# Fitting a minibinder to a Methanocella DUF1905 protein

The binder covers a two-part surface on its target, a DUF1905 domain-containing protein from Methanocella. Strands and loops present aspartates, glycines and aromatic rings, while neighbouring helices offer a mixture of charged and aromatic side chains. The binder itself is a helical protein of 84 residues. All structures and binding effects described here are computed, not measured.

Target sequence: MAGQEFEAILVKDDDSGGAGVKIPFDVQQAFGRKGQVKVRCTIDGVEYRGSIHPYGGVYYLGVVKKIREAIGKEPGDSVHITMDVDDAPRVVDMPEDLARALSGCEMARSAFEKLSYTHKREYIEWITEAKKEETRARRIAKTIEKLNGSAATVSSGK

Starting binder: MLKNLSKEEKKAYREIYEQFSGKEEELEGMDSKELQNAFDKFFEEVKKQFPGFSPKLIERFARRLLMRYIFGEFGSDLDLLDDQ

Computed backbone of the complex, before any changes:
């Protein structure tokens, strides 16, 4: 049996406003991994590909707002979690229009590549959840604009 | 918490956010000790860049970004960074 199954209480981080669970088992012993571990989960039966991160001697799984809304739960509530290591390549499902926009702007493309998988996924989901084409185009343009600022900052910071 | 920031404080947060975003790939390959060291280094770097703000406020900004990275919550910060 490779996977883990447990109950956990959603906790809120007051500084960030994010929410997640503390991992109740020894991650290195269970998964044979150090540092960040990419995981495939169910959270109250809802599938989620996430990551667990060590912080302050404890591992955390973030339970993002989209998932909290899907399961109808808030910090303080108990959630049922199944979890296993996710060895599949973490390749974002890049929309063709976003890919084209990025290829047309090298600074933005480079900045996007440097984002974590979860961060890339949030941009992509924000873009693809737009119902109207003009809204989607506007979100792509804003993504490029934000990434150009990030690329300039990183370059000057070296 | 971000809603209560001055215009200047929001600008500083935006700049720190952009710097952190540019380092995210680096973080993904790190073990626990490396990750903690990278966060400590980031905290010290941004404190030096913003001497006109209290170090405590700048640490709160950097800690917020670290914890959002840990919890995978970037979307709401994107809305704040978009002045439109």
């Amino acid at each position: 049996m490779a996977g883990q199954e447990f109950e956990a209480i959603l906790v809120k981080d007051d500084d960030s406003g994010g929410a997640g669970v503390k991992i109740p088992f020894d991650v290195q012993q269970a998964f044979g991994r150090k540092g960040q571990v990419k995981v495939r989960c169910t959270i109250d039966g809802v599938e989620y590909r996430g990551s667990i991160h060590p912080y302050g001697g404890v591992y955390y799984l973030g339970v993002v707002k989209k998932i909290r809304e899907a399961i109808g739960k808030e910090p303080g509530d108990s959630v049922h979690i199944t979890m296993d290591v996710d060895d599949a390549p973490r390749v974002v499902d890049m929309p063709e229009d976003l890919a084209r926009a990025l290829s047309g702007c090298e600074m933005a493309r480079s900045a996007f590549e440097k984002l974590s998988y979860t961060h890339k996924r949030e941009y992509i989901e924000w873009i693809t959840e737009a119902k109207k084409e003009e809204t989607r185009a506007r979100r792509i343009a804003k993504t490029i604009e934000k990434l150009n600022g990030s690329a300039a900052t990183v370059s000057s910071g070296k | 918490m971000l809603k209560n920031l001055s215009k200047e404080e929001k600008k500083a947060y935006r700049e720190i956010y952009e710097q952190f975003s540019g380092k995210e790939e680096e973080l993904e390959g790190m073990d626990s000790k490396e990750l903690q060291n990278a966060f400590d280094k980031f905290f010290e770097e941004v404190k030096k860049q913003f001497p006109g703000f209290s170090p405590k406020l700048i640490e709160r900004f950097a800690r917020r970004l670290l914890m959002r990275y840990i919890f995978g919550e970037f979307g709401s910060d994107l809305d704040l960074l978009d002045d439109q």

Mutations are always in the binder, and each variant is built on and compared with the best design so far.

## Helix 3 and its flanking contacts

Binder Arg63, in helix 3, forms a salt bridge with target Asp15 and a hydrogen bond with Tyr55, while binder Arg64 bonds to the backbone of target Asp15 and Ser16. Does changing arginine 63 to lysine and arginine 64 to tyrosine improve recognition of the target?

Prediction: No, recognition worsens. Lys63 keeps the salt bridge, but both positions lose their hydrogen bonds, so either mutation could be responsible.

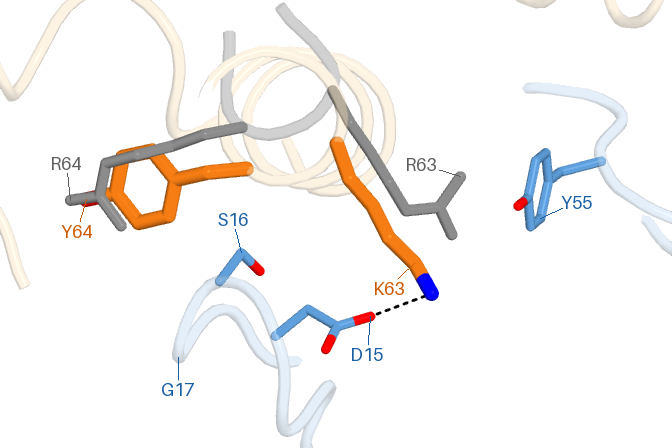
Arginine 63 to lysine and arginine 64 to tyrosine beside target Asp15, Ser16 and Tyr55, with old side chains gray, new ones orange and target residues blue. The close-ups each come from a single predicted structure, whose polar contacts are dashed; the discussion ignores those that don't recur across predictions.

Binder Glu15, in helix 1, has no lasting target contact, and Ile70, in helix 3, rests against target His53. Would a variant with glutamate 15 to aspartate and isoleucine 70 to leucine bind less well than the best design so far?

Prediction: Yes, less well. Leu70 reaches target Tyr55 as well as His53, but binder Arg63 loses its bond to Tyr55, and binder Tyr17 its packing against target His119. Leucine's different branching may shift the fit, though neither mutation is tested alone.

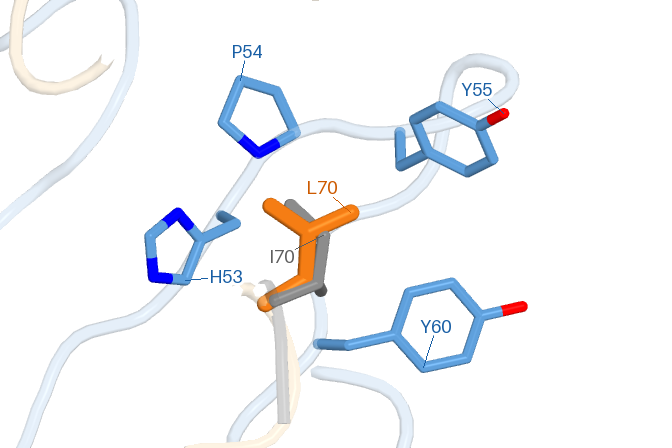
Isoleucine 70 to leucine beside target His53, Tyr55 and Tyr60.

Binder Glu25 (helix 1) shares a backbone hydrogen bond with target Lys114, Leu35 (helix 2) touches target Pro54, and Asp82 (helix 4) pairs with target Lys142. Do glutamate 25 to glutamine, leucine 35 to aspartate and aspartate 82 to serine do anything to binding?

Prediction: Yes, they weaken it greatly. The Lys114 contact and Lys142 salt bridge vanish, and Asp35 puts a charge against the nonpolar proline. All three may contribute.

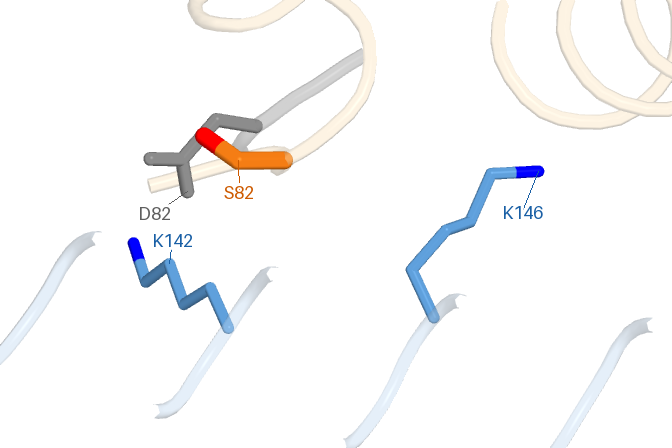
Aspartate 82 to serine beside target Lys142 and Lys146.

Binder Arg64 donates hydrogen bonds to the target backbone at Asp15 and Ser16. Would arginine 64 to tyrosine alone be expected to raise or lower binding?

Prediction: Lower it, most likely. Tyr64 still touches Ser16 but makes neither bond. Arginine's flexible chain and multiple donors probably suit backbone carbonyls better than a rigid ring does.

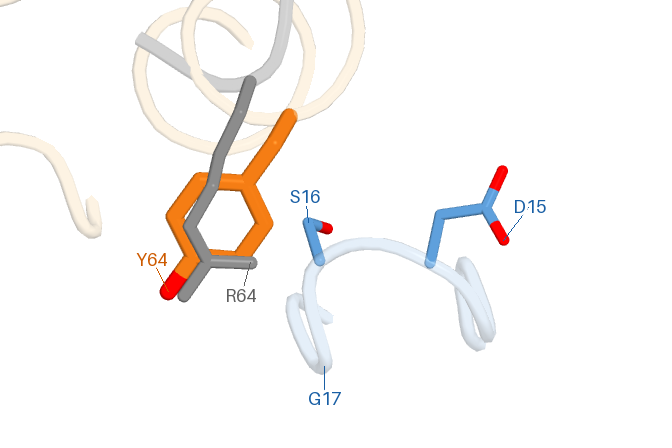
Arginine 64 to tyrosine beside target Asp15, Ser16 and Gly17.

## Helix 1 and the target's glycine-rich patch

Binder Arg14, in helix 1, makes no sustained contact with the target. Gain, loss or no change from arginine 14 to leucine?

Prediction: Gain, and Leu14 is carried forward. It only grazes target Lys146, but binder Ser21, Glu28 and Ser32 gain contacts with target His119, Gln36 and Tyr55, respectively. Removing a positive charge near the lysine may let the binder settle differently.

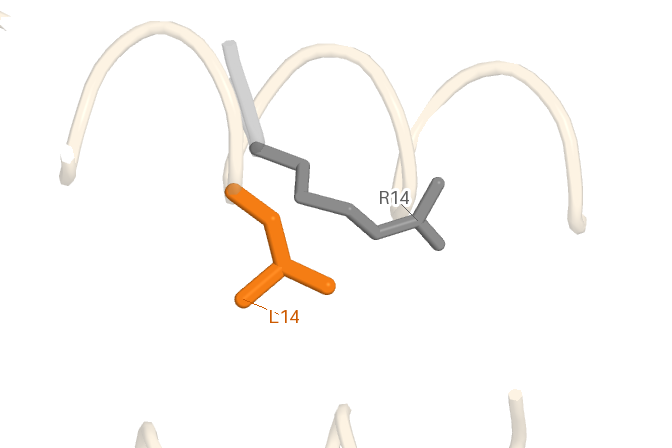
Arginine 14 to leucine, with no target residue near enough to be drawn.

Binder Glu18 engages target Lys146 and Ser150, and binder Glu24 hydrogen-bonds to target Ser116 and His119. On helix 3, Phe71 covers target Asp13, Gly18, Ala19, Gly20, Tyr60 and Gly62. Should we expect glutamate 18 to methionine, glutamate 24 to phenylalanine and phenylalanine 71 to isoleucine to boost binding?

Prediction: No, expect a steep decline. Met18 and Phe24 touch the target without the polar bonds, and Ile71 reaches only Gly18 and Gly62. Both kinds of loss plausibly matter.

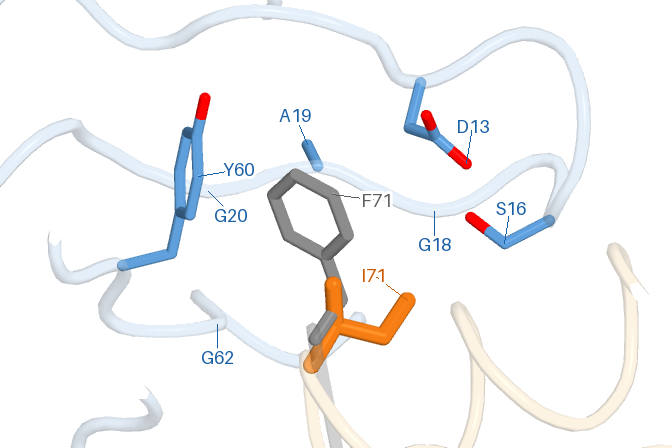
Phenylalanine 71 to isoleucine beside target Gly18, Ala19, Gly20, Tyr60 and Gly62.

Binder Ser32, in helix 2, bonds to the backbone of target Tyr55 and Gly57. Binder Met67 lies against target Asp13 and Tyr55, and Gly72, in the loop after helix 3, brushes target Val64. Do serine 32 to tryptophan, methionine 67 to asparagine and glycine 72 to tyrosine improve recognition?

Prediction: No, recognition worsens. Trp32 spreads over target Pro54 to Gly57, Asn67 bonds to target Asp13 and Asp15, and Tyr72 bonds to target Arg90. These additions may fail to repay the loss of serine's hydrogen bonds and methionine's nonpolar packing.

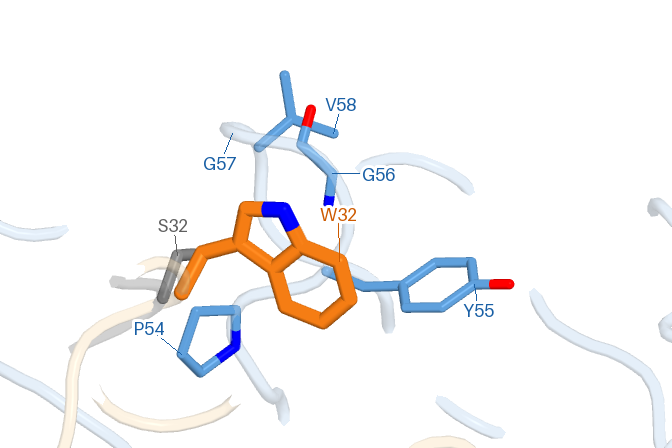
Serine 32 to tryptophan beside target Pro54, Tyr55, Gly56 and Gly57.

Binder Phe71 lies across the small residues around target Gly20 and Gly62. Would the phenylalanine 71 to tyrosine variant bind less well than the best design so far?

Prediction: No, about as well, and Phe71 stays. Tyr71 retains target Asp13, Ala19, Gly20 and Gly62. Glycines leave the backbone exposed, which probably suits either flat ring.

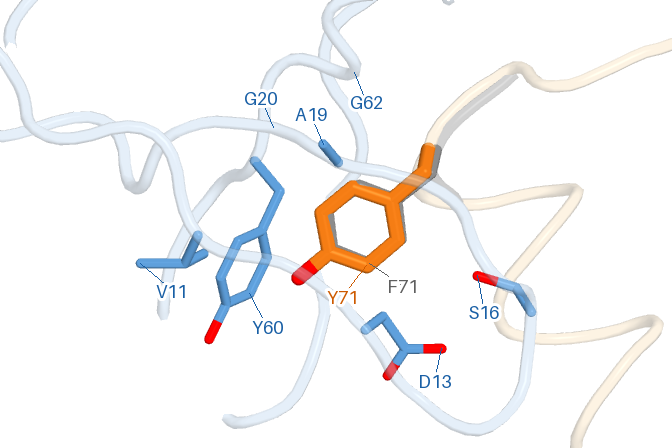
Phenylalanine 71 to tyrosine beside target Asp13, Ala19, Gly20 and Gly62.

## Along helices 1 and 3

Binder Glu18 has a salt bridge to target Lys146 and a hydrogen bond to Ser150, while binder Arg63 now pairs with target Asp13 and Asp15. Do glutamate 18 to aspartate and arginine 63 to lysine affect binding at all?

Prediction: Yes, they strengthen it, and both are kept. Asp18 still pairs with Lys146 and Lys63 with Asp15, which binder Met67 now touches too. Both charges are preserved, but the contacts do not clearly explain the gain.

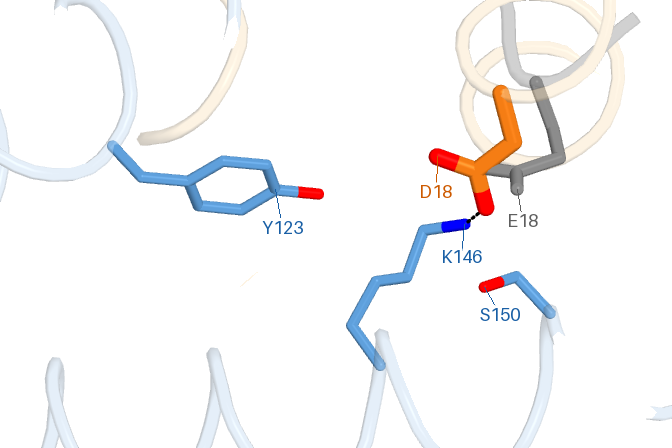
Glutamate 18 to aspartate beside target Tyr123, Lys146 and Ser150.

Binder Tyr17 touches target His119 and hydrogen-bonds to Glu122. Binder Arg64 bonds to the backbone of target Asp15, and binder Tyr69 bonds through its own backbone to target His53. Would tyrosine 17 to phenylalanine, arginine 64 to tyrosine and tyrosine 69 to phenylalanine raise or lower binding?

Prediction: Lower it sharply, most likely. Each new ring touches the target, but all three hydrogen bonds disappear. Tyr64, already unfavourable alone, probably accounts for part of the drop.

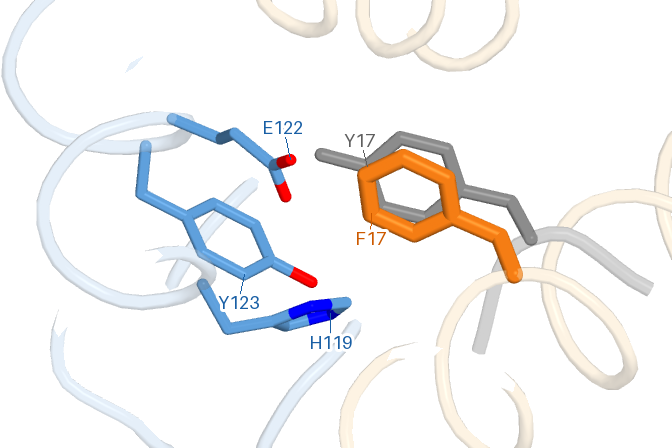
Tyrosine 17 to phenylalanine beside target His119, Glu122 and Tyr123.

Binder Tyr17 sits against target His119 and Glu122, whereas Asn37 (helix 2) and Glu59 (helix 3) have no regular partner on the target. Gain, loss or no change from tyrosine 17 to phenylalanine, asparagine 37 to lysine and glutamate 59 to tyrosine?

Prediction: Gain, and all three are carried forward. Phe17 contacts target His119, Glu122 and now Lys146, so the hydroxyl seems dispensable. Lys37 and Tyr59 make no lasting contact, but they could contribute indirectly.

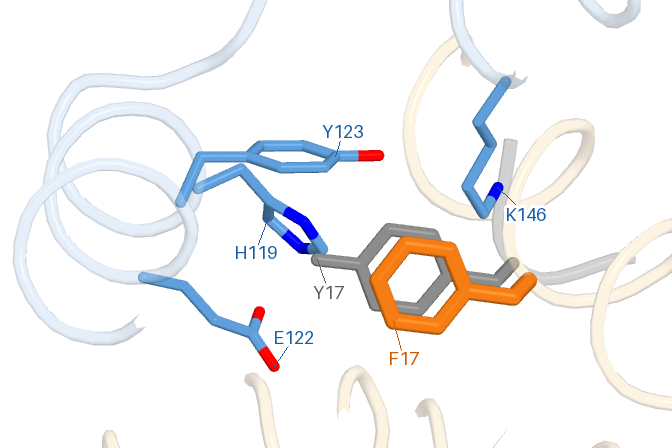
Tyrosine 17 to phenylalanine beside target His119, Glu122 and Lys146.

## The binder's loops and adjoining helices

Binder Glu28 shares a backbone hydrogen bond with target Gln36, and binder Met67 touches target Asp13, Asp15 and Tyr55. The binder's loop residue Glu73 pairs with target Arg68 and bonds to the backbone of target Lys65. Should we expect a boost from glutamate 28 to tyrosine, methionine 67 to leucine and glutamate 73 to glutamine?

Prediction: No, expect a large decline. Tyr28 lacks the backbone bond, Leu67 leaves both aspartates, and Gln73 only skims the target. Neutralising Glu73 is a plausible cause, although it is not isolated here.

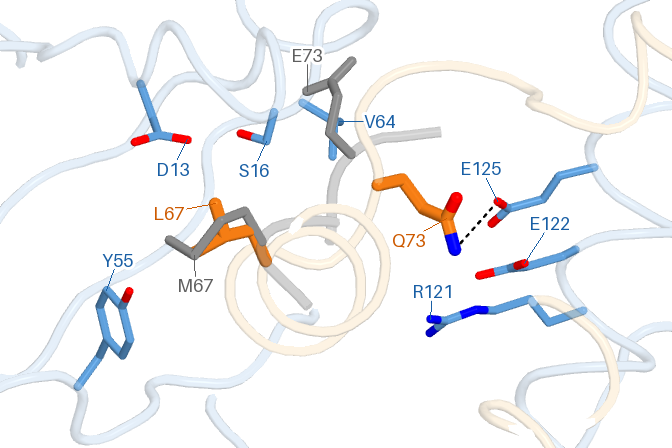
Glutamate 73 to glutamine and methionine 67 to leucine beside target Ser16, Tyr55, Val64 and Glu122.

Binder Glu24 hydrogen-bonds to target Ser116 and His119, and binder Phe71 covers the glycine-rich patch. Do glutamate 24 to proline and phenylalanine 71 to isoleucine confer improved recognition?

Prediction: No, recognition becomes much worse. Pro24 loses both bonds and may distort helix 1, while Ile71 retains only target Asp13 and Ala19. Both Ile71 variants also replace Glu24, so the two effects cannot be separated.

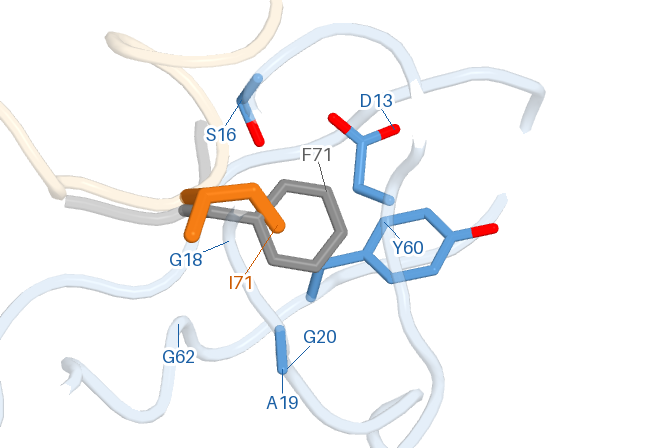
Phenylalanine 71 to isoleucine beside target Asp13, Ala19, Gly20 and Tyr60.

Binder Asp31, in the loop between helices 1 and 2, rests against target Lys34. Would the aspartate 31 to isoleucine variant bind less well than the best design so far?

Prediction: Yes, far less well. The variant cannot be placed reliably on the target, so its contacts are unknown. Aspartate may complement the lysine's charge or stabilise the start of helix 2, roles that suit isoleucine poorly.

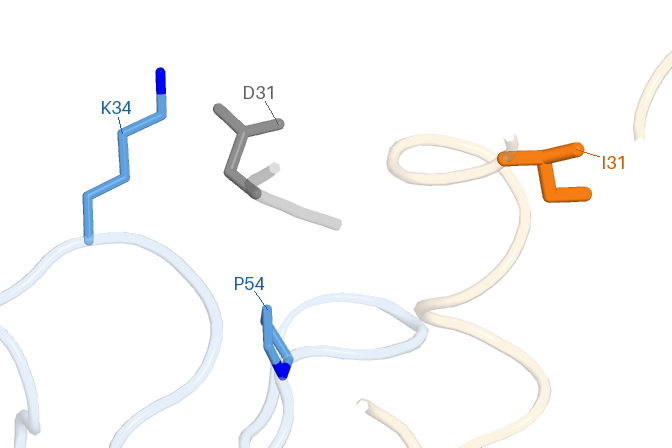
Aspartate 31 to isoleucine near target Lys34 and Pro54, with the variant overlaid on the earlier design's pose.

Binder Glu34, in helix 2, pairs with target Lys34. The binder's Arg68, in helix 3, touches target Ser16 and pairs with Glu122. Do glutamate 34 to alanine and arginine 68 to histidine do anything to binding?

Prediction: Not really; the pair is neutral and is not kept. Both salt bridges go, while His68 still touches Ser16. The bridges may be worth little, or new contacts, such as binder Lys63 bonding to target Tyr55, may compensate.

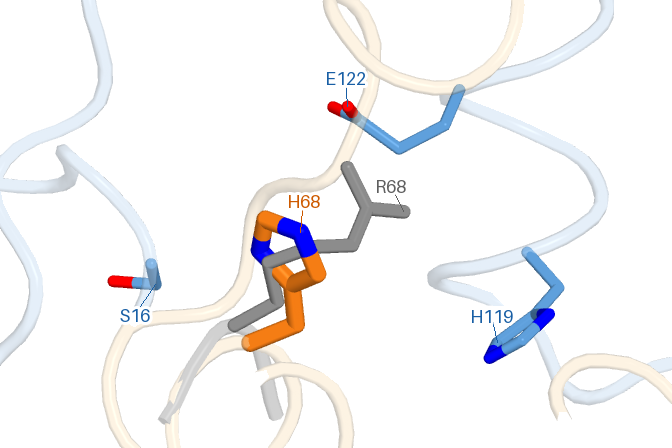
Arginine 68 to histidine beside target Ser16, His119 and Glu122.

The binder's loop residue Phe74 leans on target Thr118 and Glu122, and its terminal Gln84 just reaches target Lys142. Would phenylalanine 74 to serine and glutamine 84 to glutamate be expected to raise or lower binding?

Prediction: Neither; binding likely stays about the same, and neither mutation is adopted. Ser74 has no stable contact, while Glu84 forms a salt bridge with Lys142. The effects may cancel, or both may be small.

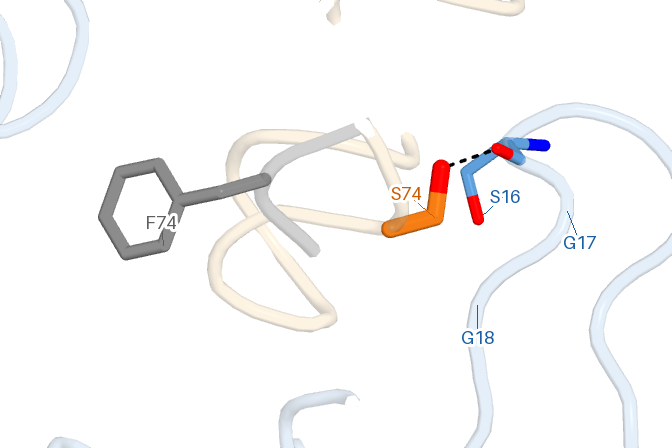
Phenylalanine 74 to serine near target Ser16, Gly17 and Gly18, with the old binder overlaid on the new pose.

## The whole interface

The best design overall combines arginine 14 to leucine, tyrosine 17 to phenylalanine, glutamate 18 to aspartate, asparagine 37 to lysine, glutamate 59 to tyrosine and arginine 63 to lysine. It is predicted to bind far better than the starting design, with a confidently modelled interface.

Final binder: MLKNLSKEEKKAYLEIFDQFSGKEEELEGMDSKELQKAFDKFFEEVKKQFPGFSPKLIYRFAKRLLMRYIFGEFGSDLDLLDDQ

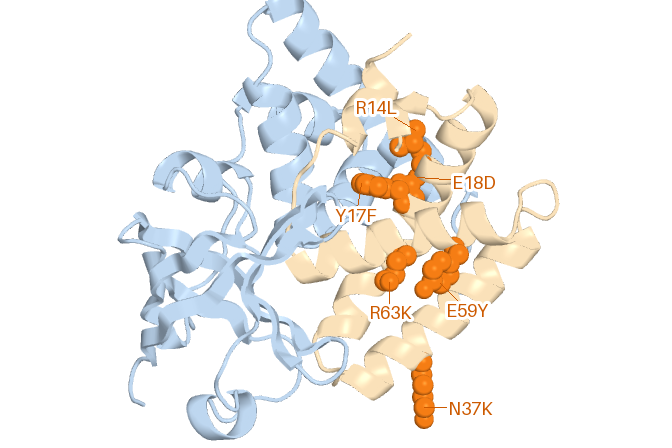
The final complex, with the target pale blue, the binder pale orange and side chains that differ from the start as orange spheres.

Against the target's helices, the predictions favor nonpolar Leu14 and Phe17 on binder helix 1, with an acid at position 18 facing target Lys146. Binder Glu24 supplies hydrogen bonds to target Ser116 and His119. Among the retained mutations, only Leu14 shows its benefit alone.

Against the strands and loops, they favor binder Lys63 and Arg64 at target Asp15, binder Met67 and Ile70 around target Tyr55, and an aromatic ring at binder position 71 over the glycine-rich patch. In the binder's loops, they favor acidic Asp31 and Glu73 facing target Lys34 and Arg68.

The clearest things to avoid are tyrosine at binder position 64 and isoleucine at 31, each predicted to weaken binding by itself. The combined variants also argue against trading hydrogen bonds and salt bridges for bulk, even when the larger side chain touches more of the target.